User: The site on this archaeal protein of the ribosomal eL8/eL30/eS12/Gadd45 family is rich in charged and polar side chains, with little hydrophobic surface. How does a nanobody hold something that water solvates so well?

Target: MPEASQLAKILKDSMKGGKYLLGAKEVVSGMKGSRVILCTKSLPPRLGARVRSEAQRQEVPVVDLKATSSELARMLGRPFRVSVIALRSLGENELKQLQR

Starting nanobody: QVQLAESGGGLVQAGGSLRLSCAASGRTFTIIEMGWFRQAPGKERDFVAGIQISSGYTYYADSVKGRFTITRDNYKNTLYLQMDSLKPEDTAVYYCKGYASYPGTPRYGFVWGQGTLVTVSS

The two are predicted to dock like this:
Amino acid sequence: MPEASQLAKILKDSMKGGKYLLGAKEVVSGMKGSRVILCTKSLPPRLGARVRSEAQRQEVPVVDLKATSSELARMLGRPFRVSVIALRSLGENELKQLQR
Amino acid sequence: QVQLAESGGGLVQAGGSLRLSCAASGRTFTIIEMGWFRQAPGKERDFVAGIQISSGYTYYADSVKGRFTITRDNYKNTLYLQMDSLKPEDTAVYYCKGYASYPGTPRYGFVWGQGTLVTVSS
């Protein structure tokens, strides 16, 4: 798992052009075609089960972040908590880095 | 290539138990996530239970929560599905699925086993 500054760079670069989804409901409903799902450690278990079961069905890898939803929101400059992100664009090297 | 082989299926009375096994074999791979799916006659293949290997996080379909338990034996590289309080609705072919990463290559692969039949009679 990359350090916070490197994670922020990967996220910033990958989220350019609007190629992402935020939030458990949006991720579950729109997951098809995503490169990776990023789950914060503060994701409630019931929502986590829904996200992960859908990721199994859609064959999208899931990465568990050390960050809380509040920390992720601050990293992204967002005014509300972010518990789950789907990245629709991500390079293979960056995916490997996230899965370390 | 990683290969998955299921075993443990059979005929059981309602209320009974079965334990399914999924053995992973092959050269040079890391399994990141595994799961069990099932396909009932005339229906689509559907998710049953999953496990994130590094964290040990387990998760279940609502229909099996509290009755089925997914576990893993790291020594034998084997995934298990303990199925208790079985119902006729659990009758299906059960499939093991894995998501594997191969060191030294950008390749990832989802791999399926060939399935094992579970029949629950009333």

Expert: It has to replace that water with close packing and well-placed polar partners. All structures and outcomes here are computed, with no affinity measured. Numbering is sequential along each chain, without an antibody scheme, and each design is compared with the parent sequence, the best so far.

User: In the binder's CDR2, S55 grazes target D64 and Y57 rests on target R52. Would S55N/Y57W tighten or loosen the grip?

Expert: Loosen it greatly, by prediction. No reliable binding arrangement emerges. The larger indole may fit poorly, but either swap could be responsible.

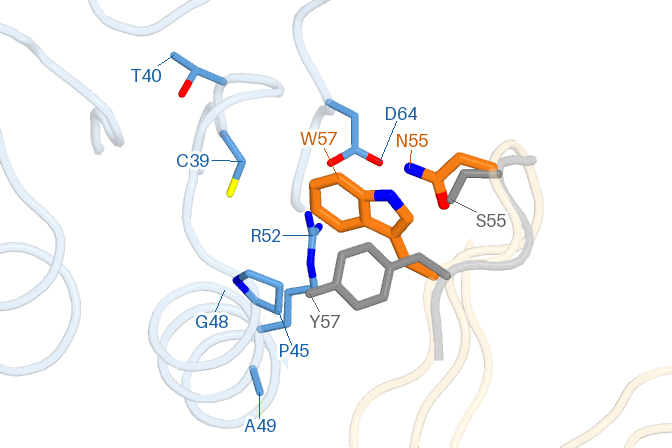
S55N/Y57W overlaid on the parent's pose near target R52 and D64, with old side chains gray, new ones orange and target residues blue. Only one of the repeated predictions is pictured each time, with dashes for its possible hydrogen bonds; only those that persist from model to model count as bonds in the text.

User: Binder Y59, also in CDR2, lies against target A49, R52, S53 and Q56, hydrogen-bonding to Q56. What would you expect from Y59K?

Expert: Expect much weaker binding, with no dependable placement. Lysine probably cannot cover this helix as a flat ring does, and it brings positive charge near target R52.

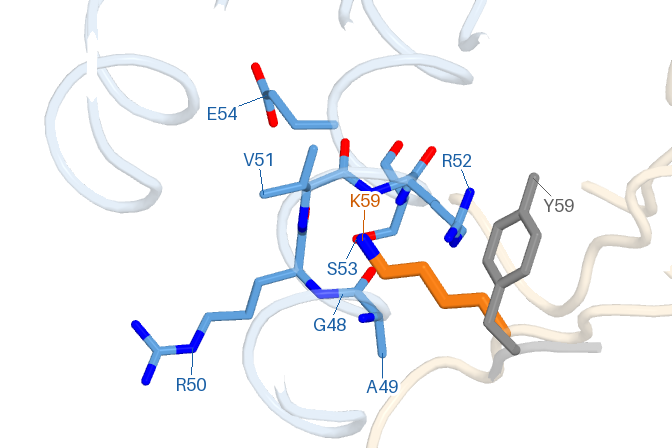
Y59K overlaid on the parent's pose beside target A49, R52 and S53.

User: In CDR1, binder M34 hydrogen-bonds through its backbone to target Q56, while binder Y57 meets target R52. Does M34Q/Y57W tend to improve or spoil binding?

Expert: It is predicted to spoil it badly, leaving the docking uncertain. Suspicion of tryptophan at 57 grows, though neither design isolates it.

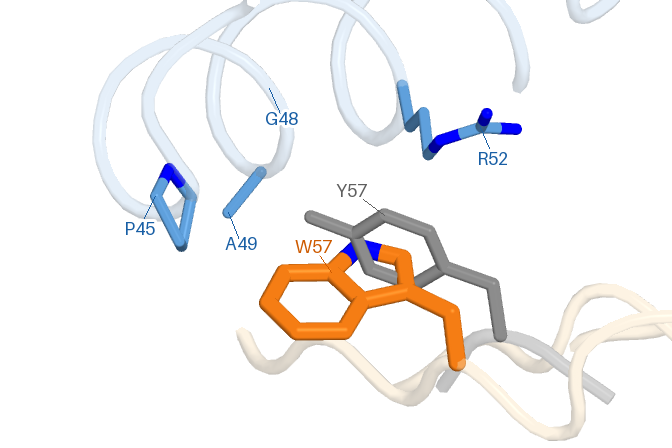
Y57W near target A49 and R52.

User: Binder G35 in CDR1 skims target Q56. Binder Y108 in CDR3 contacts target L95, K96 and Q99, with a hydrogen bond to Q99. Would G35H/Y108E tighten or loosen the grip?

Expert: Neither, the prediction suggests, so the parent sequence stays. However, the nanobody sits differently: H35 brushes target P79 and F80, while E108 meets target K16 and hydrogen-bonds to the backbone of target G17. That is no evidence that the original interface tolerates these swaps.

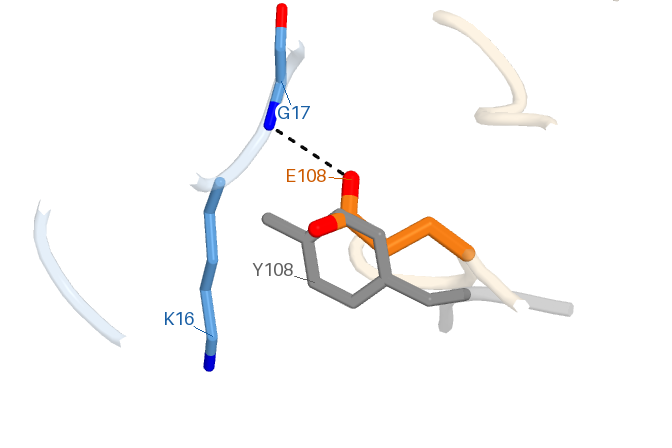
Y108E near target K16 and G17, with the old binder overlaid on the new pose.

User: What should I expect from G35Q alone, at that glycine beside target Q56?

Expert: Expect far weaker binding, without a credible pose. Neither glutamine nor the histidine design preserves the original arrangement, so there may be little room for a side chain here.

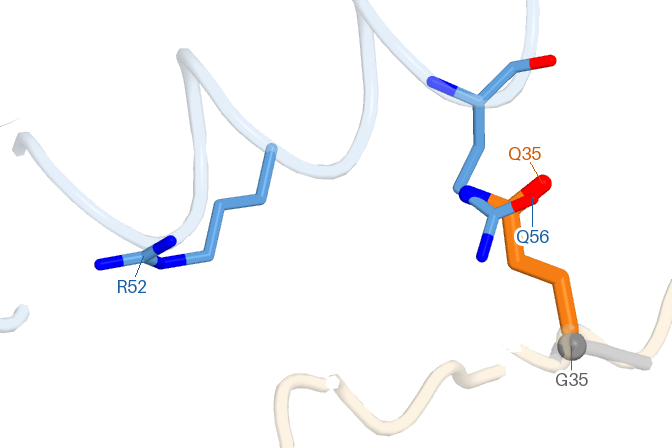
G35Q overlaid on the parent's pose near target R52 and Q56.

User: Binder Y99 in CDR3 leans on target P61. Does Y99R improve or spoil binding?

Expert: It spoils predicted binding severely, and no clear pose remains. Aromatic faces pair well with proline rings, and a flexible, charged arginine is plausibly a poor substitute.

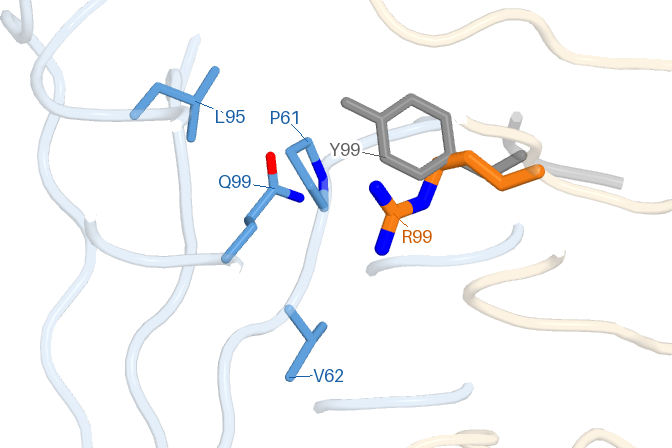
Y99R with target P61, V62, L95 and Q99.

User: Binder I32 in CDR1 only just reaches target Q99. Would I32Y tighten or loosen the hold?

Expert: Tighten it greatly, in the model, and this becomes the parent sequence. Y32 lies against target Q99, probably thanks to its longer reach. Binder E33 gains a hydrogen bond to the target's V62 backbone, binder W112 gains one to target E59, and binder F110 meets target V60, although binder P106 leaves target E92.

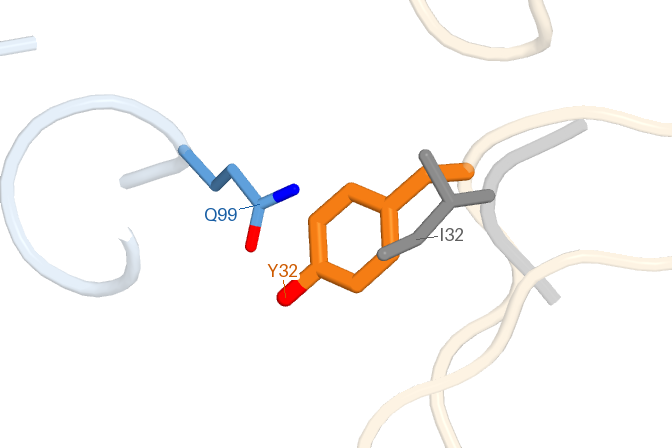
I32Y beside target Q99.

User: Binder Y108 now touches target K96 and Q99, hydrogen-bonding to the latter. What would you expect from Y108I?

Expert: Expect weaker binding. Isoleucine contacts target L95 and K96 but misses Q99, which may explain the cost. The bond to the target's V62 backbone also goes, as does packing of binder F37 on target R57 and binder F110 on target V60.

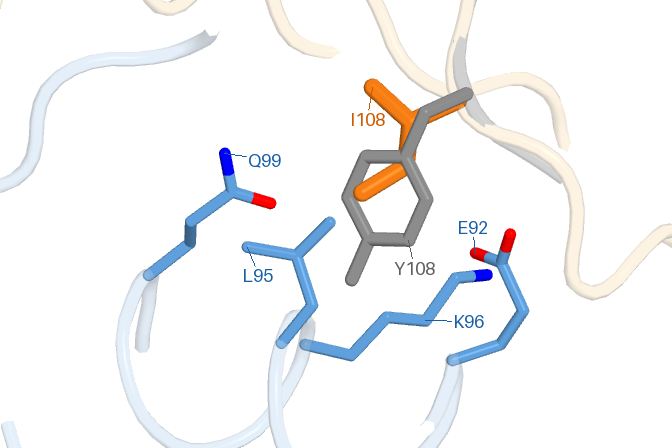
Y108I among target L95, K96 and Q99.

User: Does Y59V, replacing the binder ring that spans target A49 to Q56, improve or spoil binding?

Expert: It is predicted to spoil it heavily, with no settled placement. Valine is hydrophobic but probably too short to cover that stretch of helix.

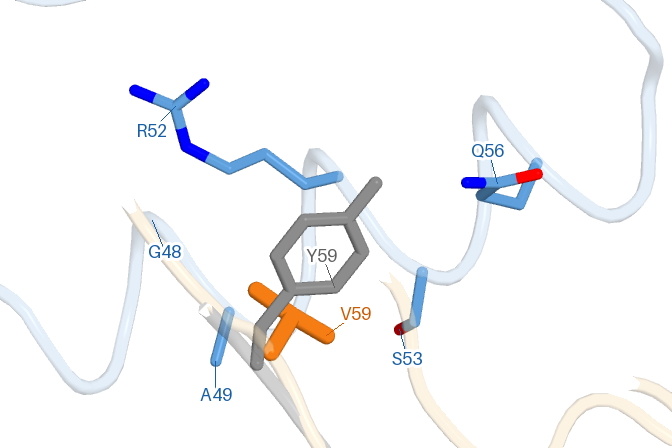
Y59V overlaid on the parent's pose near target A49, R52, S53 and Q56.

User: Binder S54 in CDR2 grazes target D64, and binder F110 in CDR3 rests on target E59 and V60. Would S54K/F110W tighten or loosen the grip?

Expert: Tighten it, by prediction, and both swaps carry forward. K54 hydrogen-bonds to the target's R100 backbone. W110 extends the packing to target P61 and bonds to the target's E59 backbone, plausibly through the indole NH that phenylalanine lacks. Binder K97 trades a hydrogen bond to target Q56 for a salt bridge with target E59, while binder W112 loses its bond there. Neither swap can claim the credit alone.

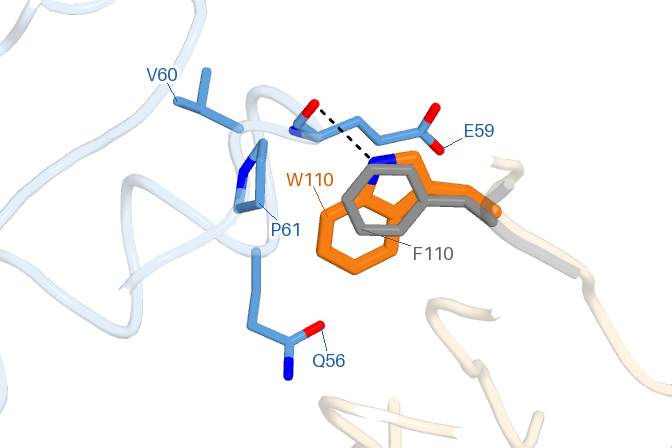
F110W beside target E59, V60 and P61.

User: Binder E33 bonds to the target's V62 backbone, and binder Y57 still rests on target R52. What would you expect from E33Q/Y57L?

Expert: Expect stronger binding, making this the parent sequence. Q33 keeps the bond and nestles against target P61 and V62, while L57 only skims target R52 and D64. New hydrogen bonds join binder Q52 to target D64 and binder K54 to the target's Q99 backbone. A neutral amide may be easier to bury than a carboxylate, though leucine could contribute too.

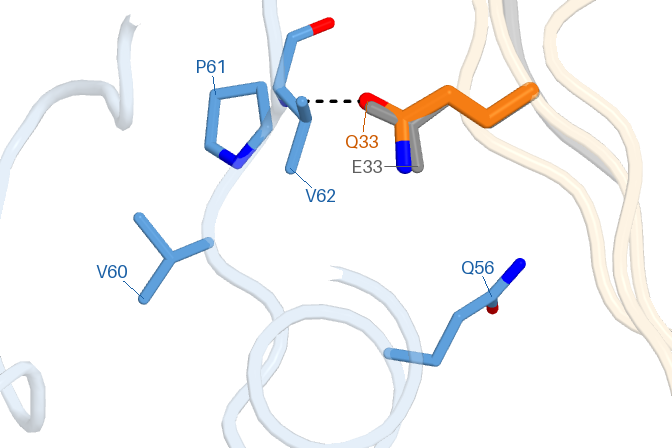
E33Q near target V60, P61 and V62.

User: Binder G50 in CDR2 lightly touches target Q56, the hydrogen-bond partner of binder Y59. Does G50H/Y59W improve or spoil binding?

Expert: It spoils modelled binding badly, and no trustworthy pose appears. Enlarging both residues may crowd target Q56, but their effects cannot be separated.

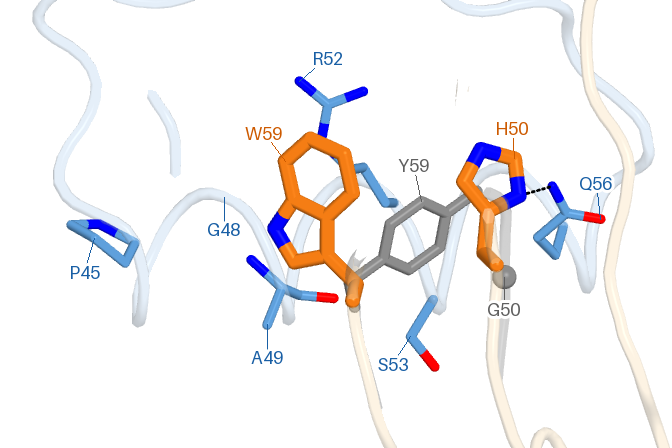
G50H/Y59W near target R52, S53 and Q56.

User: Binder Y108 lies along target L95, K96 and Q99, and binder W110 covers target E59 to P61. Would Y108Q/W110F tighten or loosen the hold?

Expert: Likely neither, as computed, so the parent sequence stays. Q108 hydrogen-bonds to target Q99, while F110 keeps only its packing against target E59. Binder K54 loses its bond to target Q99, and binder K97 its packing against target E59. The new bond might compensate, but the contacts do not clearly explain the tie.

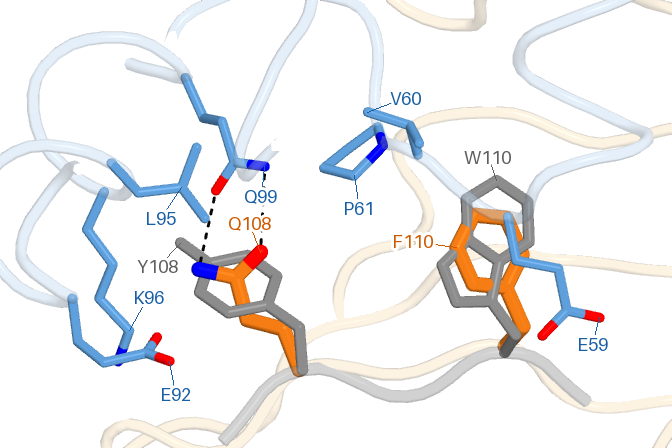
Y108Q/W110F with target E59, P61, K96 and Q99.

User: Binder K54 bonds to the backbone of target Q99 and R100, and binder Y99 sits on target P61. What would you expect from K54E/Y99I?

Expert: Expect much weaker binding, with the docking unresolved. Glutamate cannot donate lysine's hydrogen bonds, and isoleucine removes the ring against the proline. Either could matter, and the latter would agree with Y99R.

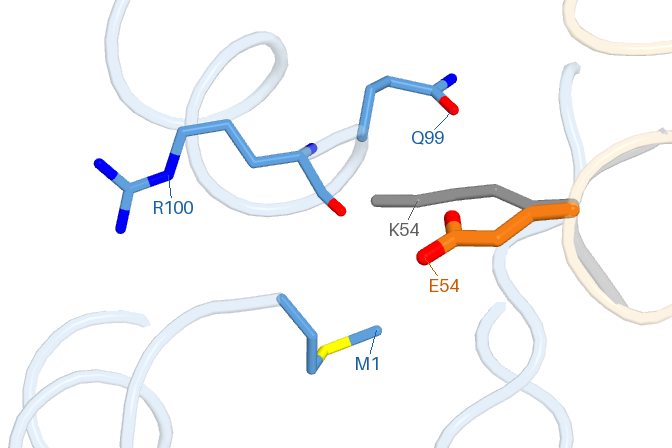
K54E overlaid on the parent's pose near target M1, Q99 and R100.

User: Binder Q52 in CDR2 touches target R52 and hydrogen-bonds to target D64 and the V62 backbone. Binder Y59 bonds to target Q56. Does Q52L/Y59F improve or spoil binding?

Expert: It tends to spoil it, in the model. L52 still touches target R52 and V62, and F59 keeps the ring's contacts, but those hydrogen bonds vanish. Binder Q33, K54 and S55 also lose contacts. Unpaired polar groups may be the cost.

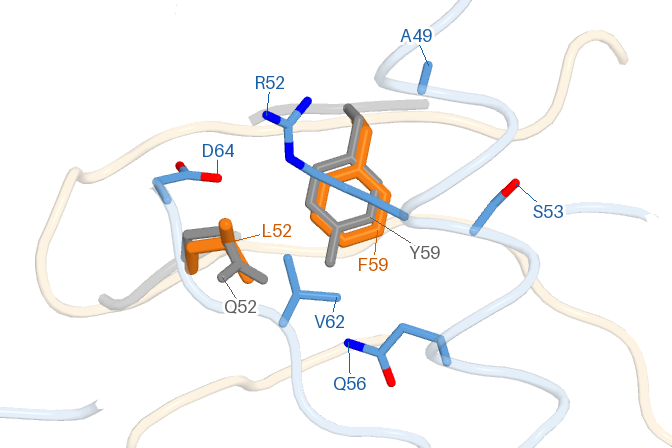
Q52L/Y59F with target R52, Q56, V62 and D64.

User: Would Y59F alone, removing the hydroxyl that bonds to target Q56, tighten or loosen the grip?

Expert: Neither, by prediction, and it is not kept. F59 still covers target A49, R52, S53 and Q56, although bonds from binder K54 to target Q99 and binder T105 to target K96 disappear. The ring seems to matter more than its hydroxyl, which points to Q52L as the likelier liability in the previous design.

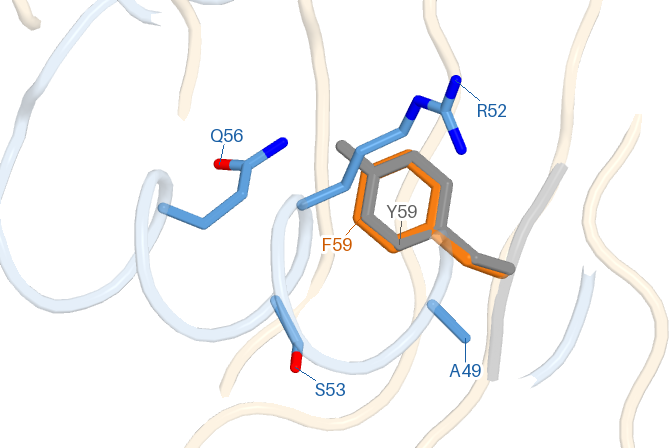
Y59F against target A49, R52, S53 and Q56.

User: Which design is best overall?

Expert: The one carrying I32Y/E33Q/S54K/Y57L/F110W, predicted to bind far better than the start, with a confidently modelled interface.

Its sequence: QVQLAESGGGLVQAGGSLRLSCAASGRTFTIYQMGWFRQAPGKERDFVAGIQIKSGLTYYADSVKGRFTITRDNYKNTLYLQMDSLKPEDTAVYYCKGYASYPGTPRYGWVWGQGTLVTVSS

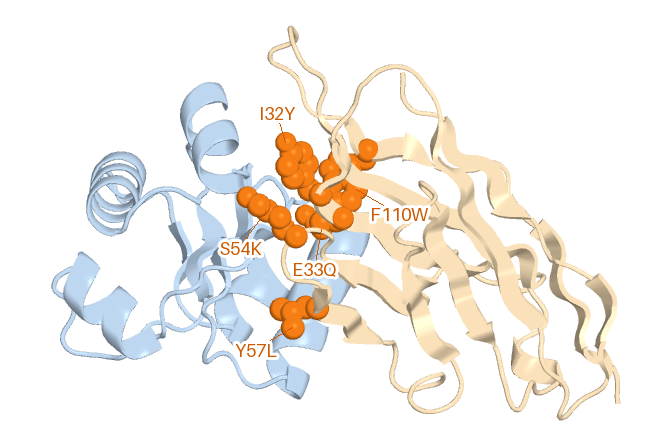
The final complex, with the target pale blue, the binder pale orange and side chains that differ from the start as orange spheres.

User: What does this target want from a binder?

Expert: The predictions favor aromatic rings at binder 59 along the target's A49 to Q56 helix, at binder 99 against target P61, and at binder 32 against target Q99. Tyrosine at 32 is the only gain traced to a single swap. In the framework, binder F37 and F47 cover target Q56 and R57, and binder D46 forms a salt bridge with R57, though no swap tests these.

Around the rings, the predictions favor hydrogen-bonding side chains: glutamine at binder 52 for target V62 and D64, and a residue at binder 108 that reaches target Q99. Binder Q33, K54 and W110 engage the target's backbone, but their support comes only from paired swaps.

They disfavor lysine or valine at binder 59, arginine at 99, isoleucine at 108 and glutamine at 35. Less certainly, they argue against tryptophan at 57, leucine at 52, glutamate at 54 and added bulk at 50 and 59 together.